Scientist: The target is a bacterial tRNA (guanosine(18)-2'-O)-methyltransferase: MQQWEKLLNEKKLSIEEQQRLWDFLSHYITPRRKTLFQEKIAHRTYHITVVVEDIYQERNASAVVRSAECFGVQSVHIIENHNEYKIAKGIAKGADKWVDLHIYDQKEQNNTEVCLQSLKAQGYRLVATTPHQDDCYIHELDLRYPTAFIMGGEKDGLTPTAMEMADAYVKIPIYGFTESFNLSVATAIILYESTRRLHQSDIKWQLSEELRLRKLIEWTLKSVSDANKLLARFFEEQASNAN

The starting nanobody, numbered sequentially along its chain: QVQLQESGGGLVQAGGSLRLSCAASGSLFNVVQMGWYRQAPGKEREFVAGIVGFKRAKYADSVKGRFTISRDNAKNTVYLQMNSLKPEDTAVYYCAVELVEEPGLRGLTGSSEIYWGQGTQVTVSS

Predicted starting complex, target first:
């Protein structure tokens, strides 16, 4: 976590304070960049999220993060229980610039349980993706619930913990002899179909003003060369004006 | 935004059974948990049973094995089946629903809202 990120979390800014911070920071990016951020933020959502359990290959995890970013799915959760390849380290190579990347890699705990309990505490319906267990097709899933899709690793599939904690099961229709897709392909299909349906619906999937401002601030701080210094200067100026 | 209506309370002899119902109206899509609390005269309100999300039940130690919580998602209703009732189960029973406004927002604010019903009296005579 970056130093400026910790400071933002500690300050717990009001919407009005966030607006002032955004106005201040936007002077340090071009008007073109500011317009682009405002265009992209309009398509971001927390209504859909994705969880990837125990991936053995960095490129698959990076592809999941990239697909989420492309579809406007703002958060991604990576679970590492027994992965010898330390996938989280590889993902940090910039794939996470525009998304919230959450890593669950603590030793001596069930990271699947920790992740999924946190998502339930955020109000997510947990939906396991499995071609062999059929509650419904992805095109039939009720998306009125905020939904976390749980994607299993290619080698071992979903753990018993993930299957036990899932609220529902979804599959992609398959008509071939092959019974599954590559993980990154399955993820792209799930995210495409679900976001396509959200965009055509009356469901409130767009970010609230508070979250929109927070993400615009974060994206701007990631785009400037001296984010920590600029943030510190803003707070110093706010304190001086309050006197 | 969420209205909760309890029913099923009443007077019953020790060893008897009651089934409480809590029907919720309004939008229940951002639910963290639903459940039951109780408050006996002169005591603090205490947790009885809850469903986290859609199916994971939790129980207070004092009611495990005697009470069963269930949820009917189609009716937005949660039930508490109370068997082998004891006089110490006498209390007002409250339905509670914990909601979050927006999934990402709880990560920033750490807050949720709990909605309570008006309560239903359960009295167990010895």
């Amino acid at each position: 976590m970056q130093q400026w990120e910790k400071l933002l979390n500690e300050k717990k800014l009001s919407i009005e304070e966030q607006q002032r911070l955004w106005d201040f920071l936007s002077h340090y990016i071009t008007p073109r960049r500011k317009t682009l951020f405002q265009e992209k933020i309009a398509h971001r959502t927390y209504h859909i999220t994705v969880v990837v359990e125990d991936i053995y290959q960095e490129r698959n995890a990076s592809a999941v993060v990239r697909s989420a970013e492309c579809f406007g799915v703002q958060s991604v959760h990576i679970i590492e229980n027994h992965n010898e390849y330390k996938i989280a380290k590889g993902i940090a190579k910039g794939a996470d610039k525009w998304v919230d990347l959450h890593i669950y890699d603590q030793k001596e705990q069930n990271n699947t349980e920790v992740c999924l309990q946190s998502l339930k505490a955020q109000g997510y319906r947990l939906v396991a993706t499995t071609p062999h267990q059929d509650d419904c097709y992805i095109h039939e899933l009720d998306l009125r619930y905020p939904t976390a899709f749980i994607m299993g690793g290619e080698k071992d599939g979903l753990t018993p913990t993930a299957m036990e904690m899932a609220d529902a099961y979804v599959k992609i229709p398959i008509y071939g002899f092959t019974e599954s897709f590559n993980l990154s392909v399955a993820t792209a299909i799930i995210l495409y179909e679900s976001t396509r349906r959200l965009h055509q619906s009356d469901i409130k999937w767009q970010l609230s003003e508070e979250l929109r401002l927070r993400k615009l601030i974060e994206w701007t701080l990631k785009s400037v060369s001296d984010a920590n210094k600029l943030l510190a200067r803003f707070f110093e100026e706010q304190a001086s004006n309050a006197n | 935004q969420v209205q909760l209506q309890e029913s099923g309370g009443g007077l019953v002899q020790a060893g008897g059974s009651l089934r409480l119902s809590c029907a919720a109206s309004g939008s229940l899509f951002n639910v963290v948990q639903m459940g039951w609390y109780r408050q006996a005269p002169g005591k603090e309100r205490e947790f009885v049973a809850g469903i986290v999300g859609f199916k994971r039940a939790k129980y207070a130690d004092s009611v495990k094995g005697r009470f069963t919580i269930s949820r009917d998602n189609a009716k937005n209703t949660v039930y508490l089946q109370m068997n082998s009732l004891k006089p110490e189960d006498t209390a007002v029973y409250y339905c509670a629903v914990e909601l979050v406004e927006e999934p990402g927002l709880r990560g920033l604010t750490g807050s949720s809202e709990i909605y309570w019903g008006q309560g239903t009296q359960v009295t167990v005579s010895s």

Colleague: Every structure and binding outcome here is computed, not measured.

Scientist: What do P103R and L108Q do in the nanobody's CDR3?

Colleague: They are predicted to impair binding severely. In the parent sequence, Pro103 rests against the target's Tyr124 and Pro146, and Leu108 against its Arg214. Both swaps trade nonpolar side chains for polar ones, but the variant has no reliable pose to show which matters.

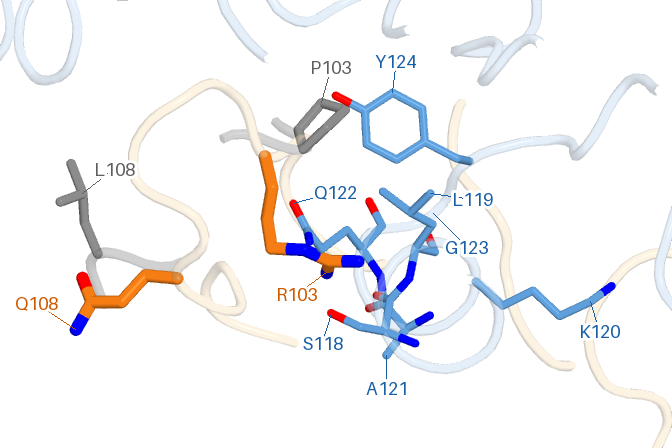
P103R and L108Q overlaid on the parent's pose near target Gln122 and Tyr124, with old side chains gray, new ones orange and target residues blue. Only one of the repeated predictions is pictured each time, with dashes for its possible hydrogen bonds; the text counts only contacts that most of the models share.

Scientist: And V100H with E102N, in the same loop?

Colleague: That variant ranks far lower and cannot be placed with confidence. The parent's Val100 touches target Gln122, while Glu102 hydrogen-bonds to both the backbone and side chain of target Ser208. A shorter asparagine may not reach, though the histidine could also be responsible.

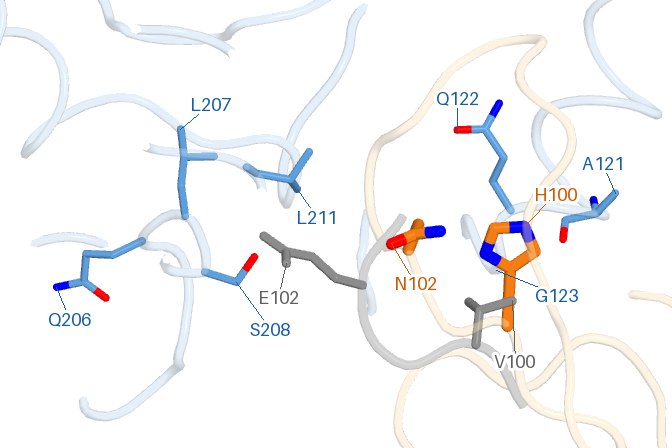
V100H and E102N overlaid on the parent's pose, with target Gln122, Ser208 and Leu211.

Scientist: What about R56T in CDR2?

Colleague: The modelled interface improves. Arg56 only grazes the target's Glu113, Gln117 and Met165, whereas Thr56 hydrogen-bonds to its Lys120. A small, neutral hydroxyl group probably suits that lysine better than another positive charge does. This variant becomes the parent sequence.

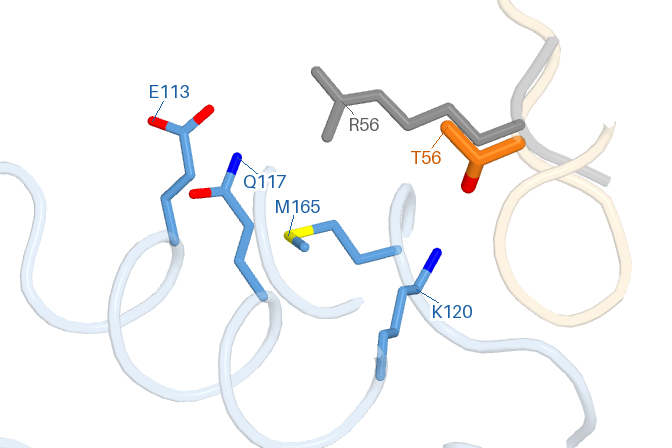
R56T beside target Glu113, Gln117, Lys120 and Met165.

Scientist: How do F29R and V31T fare in CDR1?

Colleague: The variant is a poorer predicted binder. Phe29 lies against target Arg144 and Tyr145. Arg29 instead touches target Pro146 and hydrogen-bonds to His47 and the Lys204 backbone, while the nanobody's Asn73 gains a backbone hydrogen bond to Tyr145. Position 31 stays peripheral. The new bonds may not repay the loss of the aromatic ring.

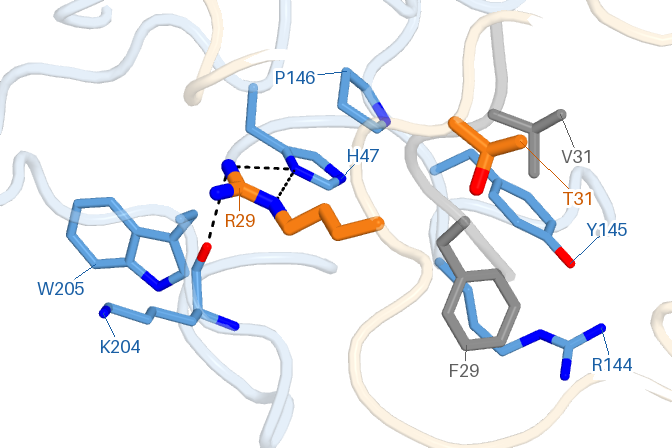
F29R and V31T, with target His47, Arg144, Tyr145 and Lys204.

Scientist: What happens with G104L and L108I in CDR3?

Colleague: Binding becomes much less likely, by the model. Gly104 sits lightly near target Tyr46, Gln122 and Leu211, and Leu108 leans on Leu211 and Arg214. The variant yields no dependable pose, so contacts cannot explain the drop.

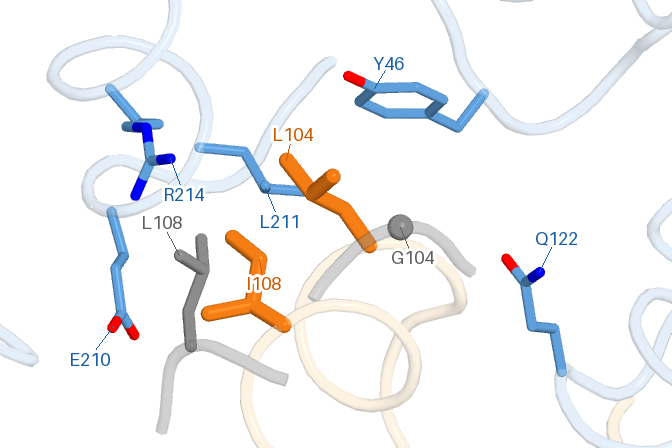
G104L and L108I overlaid on the parent's pose near target Tyr46, Gln122, Leu211 and Arg214.

Scientist: And G107L with L108I?

Colleague: This pair ranks higher and is carried forward. Gly107 hardly reaches target Lys12, but Leu107 settles against target Gln122, plausibly burying more surface. Ile108 keeps the contacts with Leu211 and Arg214. Since isoleucine is tolerated here, G104L is the likelier cause of the previous drop.

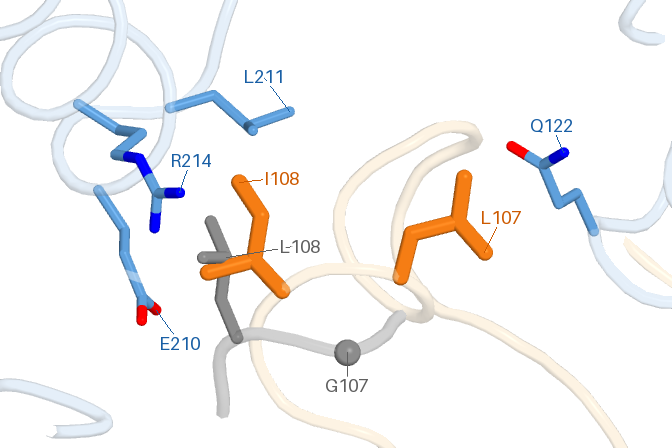
G107L and L108I, with target Gln122, Leu211 and Arg214.

Scientist: What comes of L28W and F29L in CDR1, with P103L and T109R in CDR3?

Colleague: The modelled interface deteriorates sharply, despite new contacts. Trp28 lies against target Arg144 and Tyr145, Leu103 adds Tyr46 and Gln122 to proline's partners, and Arg109 forms a salt bridge with target Glu210. However, Leu29 loses Tyr145, and the nanobody's Asn30 and Val32 leave target Pro146 and Ala121. Losing proline's rigidity might also matter, but no swap can be singled out.

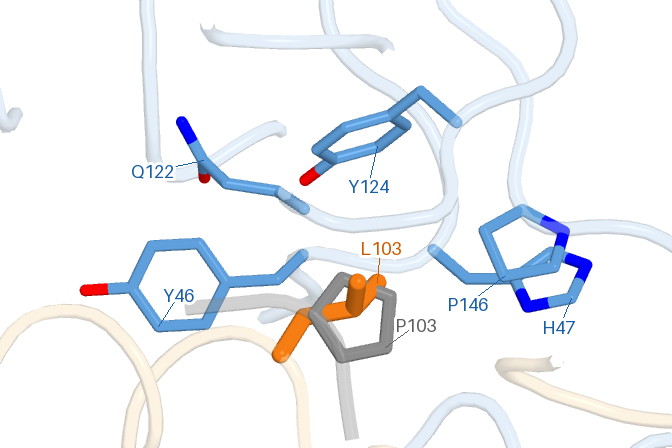
P103L among target Tyr46, Gln122, Tyr124 and Pro146.

Scientist: How about G104H and R106I in CDR3?

Colleague: They are predicted to improve binding, and both join the parent sequence. Where glycine offers little, His104 rests against target Tyr46 and hydrogen-bonds to it, while its backbone bonds to target Gln122. Ile106 gives up arginine's hydrogen bond to the target's Ala121 backbone and leans on Gln122. Either swap may contribute. Position 104 evidently has room, and a polar ring may suit it better than leucine.

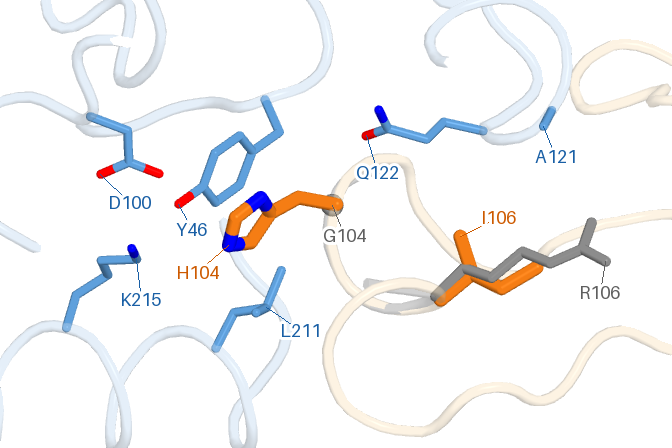
G104H and R106I, with target Tyr46, Ala121 and Gln122.

Scientist: What is the effect of P103D and L105I in that loop?

Colleague: The result is a far poorer predicted binder, with no trustworthy pose. Pro103 nestles among target Tyr46, Tyr124 and Pro146, and Leu105 meets target Glu210 and Leu211. Burying aspartate among those rings could be costly. All three replacements of Pro103 accompany large drops, though each comes with other swaps.

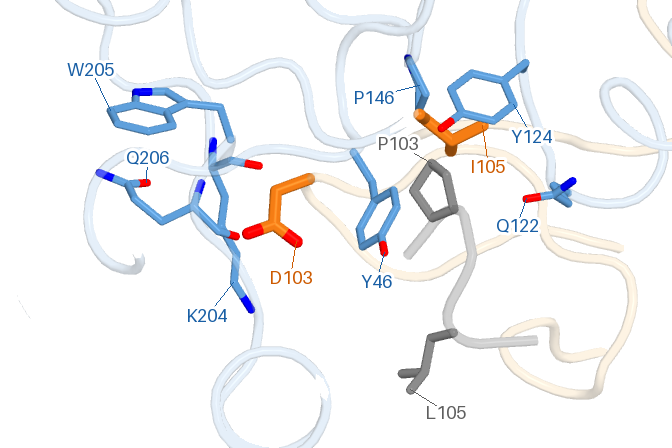
P103D and L105I overlaid on the parent's pose near target Tyr46, Tyr124 and Pro146.

Scientist: And V32T in CDR1 with L105T in CDR3?

Colleague: That variant ranks lower. Val32 sits against target Ala121, while Thr32 merely brushes the stretch from Lys120 to Gly123. Thr105 loses target Glu210 and only skims Leu211, although the nanobody's His104 now touches that leucine. Both sites seem to prefer nonpolar contact to a small polar group.

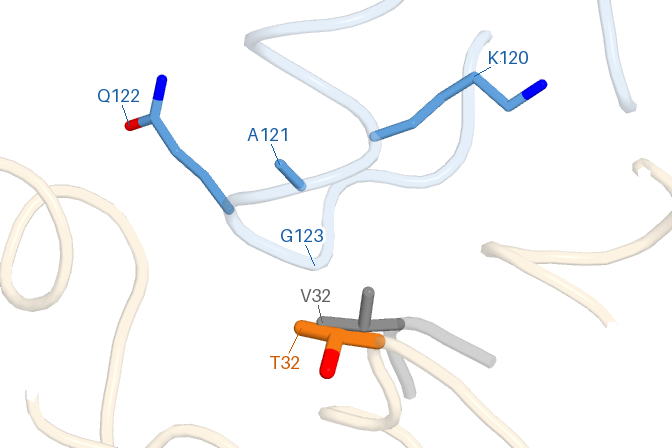
V32T beside target Lys120, Ala121, Gln122 and Gly123.

Scientist: What do K55R in CDR2 and H104R in CDR3 do?

Colleague: The model makes this variant less likely to bind. Lys55 hydrogen-bonds to the target backbone at Glu164 and Ala166, and Arg55 keeps only the Ala166 bond. Arg104 loses the hydrogen bond to target Tyr46, but gains one to target His102 and a salt bridge with Asp100. The original bonds may be better placed, though the contacts don't settle it.

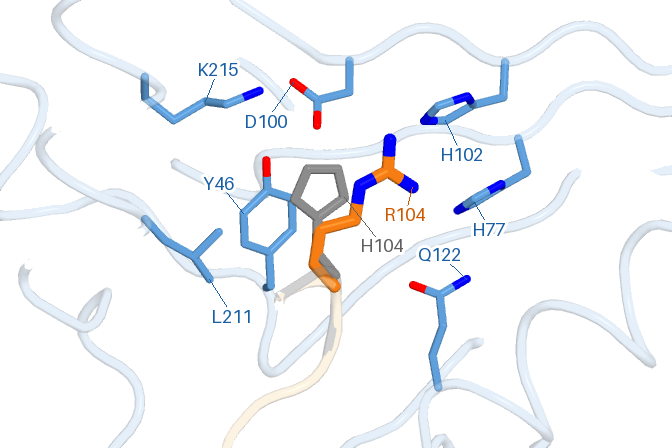
H104R, with target Tyr46, Asp100, His102 and Gln122.

Scientist: How does V32I in CDR1 fare with H104G, L107T and I108L in CDR3?

Colleague: The modelled interface deteriorates. Ile32 still meets target Ala121, and Leu108 lies against target Glu210 and Arg214. But Gly104 gives up the hydrogen bonds to target Tyr46 and Gln122, and Thr107 makes no lasting contact. Those losses probably outweigh the closer fit at 108.

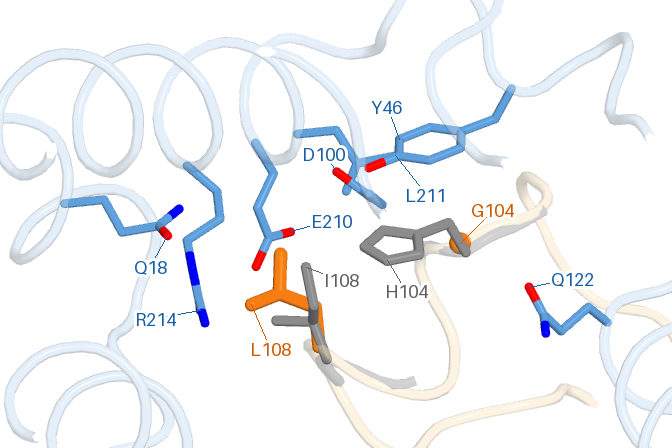
H104G and I108L, with target Tyr46, Gln122, Glu210 and Arg214.

Scientist: What about L107P and T109I in CDR3?

Colleague: They are predicted to impair binding greatly, leaving no credible pose. The parent's Leu107 rests on target Gln122, while Thr109 scarcely reaches target Glu210. Proline could both remove the leucine contact and distort the loop, but its effect is not isolated.

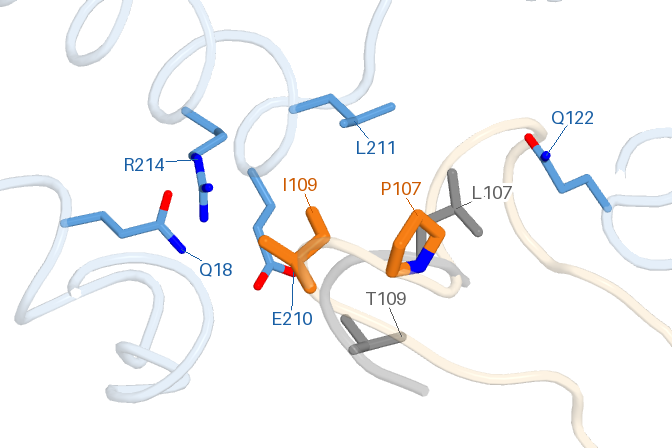
L107P and T109I overlaid on the parent's pose near target Gln122 and Glu210.

Scientist: And L28I and F29Y in CDR1, with L99K and I106V in CDR3?

Colleague: This variant is a better predicted binder, and all four swaps are kept. Tyr29 preserves the ring's contacts with target Arg144 and Tyr145 and adds a hydrogen bond to Arg144. Ile28 stays marginal, Lys99 makes no steady contact, and Val106 still touches target Gln122. The nanobody's Lys55 gains contact with target Met165, while Asn30 and Val32 lose theirs. Tyrosine's hydroxyl is a plausible, unproven source of the gain.

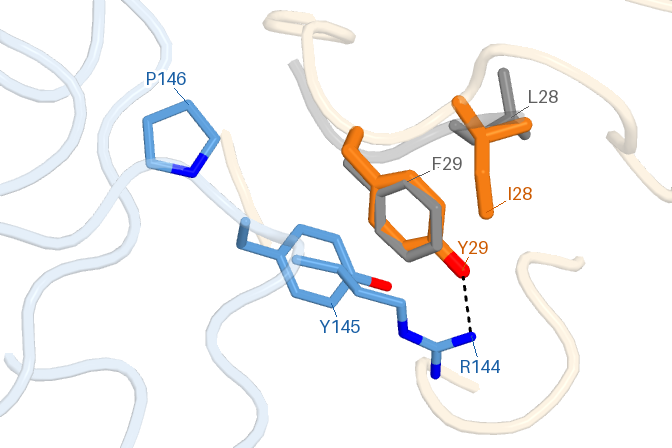
L28I and F29Y beside target Arg144, Tyr145 and Pro146.

Scientist: Which design ranks highest overall?

Colleague: That one, which ranks far above the start and has a confidently predicted interface: QVQLQESGGGLVQAGGSLRLSCAASGSIYNVVQMGWYRQAPGKEREFVAGIVGFKTAKYADSVKGRFTISRDNAKNTVYLQMNSLKPEDTAVYYCAVEKVEEPHLVLITGSSEIYWGQGTQVTVSS

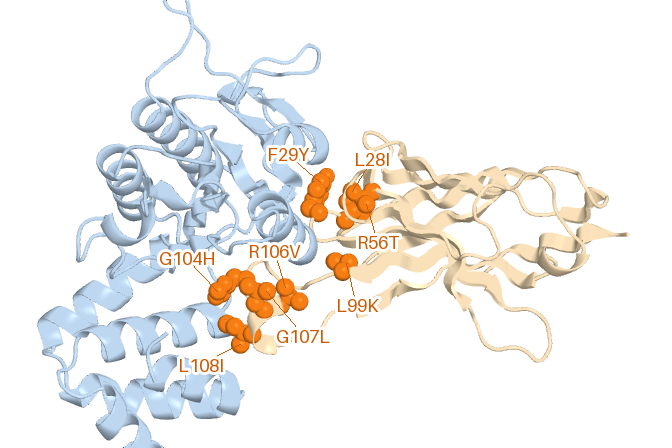
The whole final complex, with the target pale blue, the nanobody pale orange and side chains that differ from the start as orange spheres.

Scientist: So what does this target want from a binder?

Colleague: In CDR3, the predictions favor Glu102 bonding to target Ser208, a compact Pro103 against target Tyr124 and Pro146, and a polar ring, His104, at target Tyr46. They favor aliphatic side chains from 105 to 108, with Leu105 on the target's Leu211, Val106 and Leu107 on its Gln122, and Ile108 on its Arg214.

Elsewhere, they favor an aromatic residue at 29, here tyrosine, against target Arg144 and Tyr145, with Lys55 bonding to the target backbone and a small polar Thr56 meeting its Lys120. The nanobody's Phe54 lies against target Arg125, Tyr145 and Asp167, and framework Asn76 bonds to Tyr145, though neither is varied.

With the caution that most swaps come in groups, the predictions argue against replacing Glu102 or Pro103, putting leucine at 104 or proline at 107, shrinking the leucines at 105 and 107 to threonine, and trading established contacts for a new salt bridge.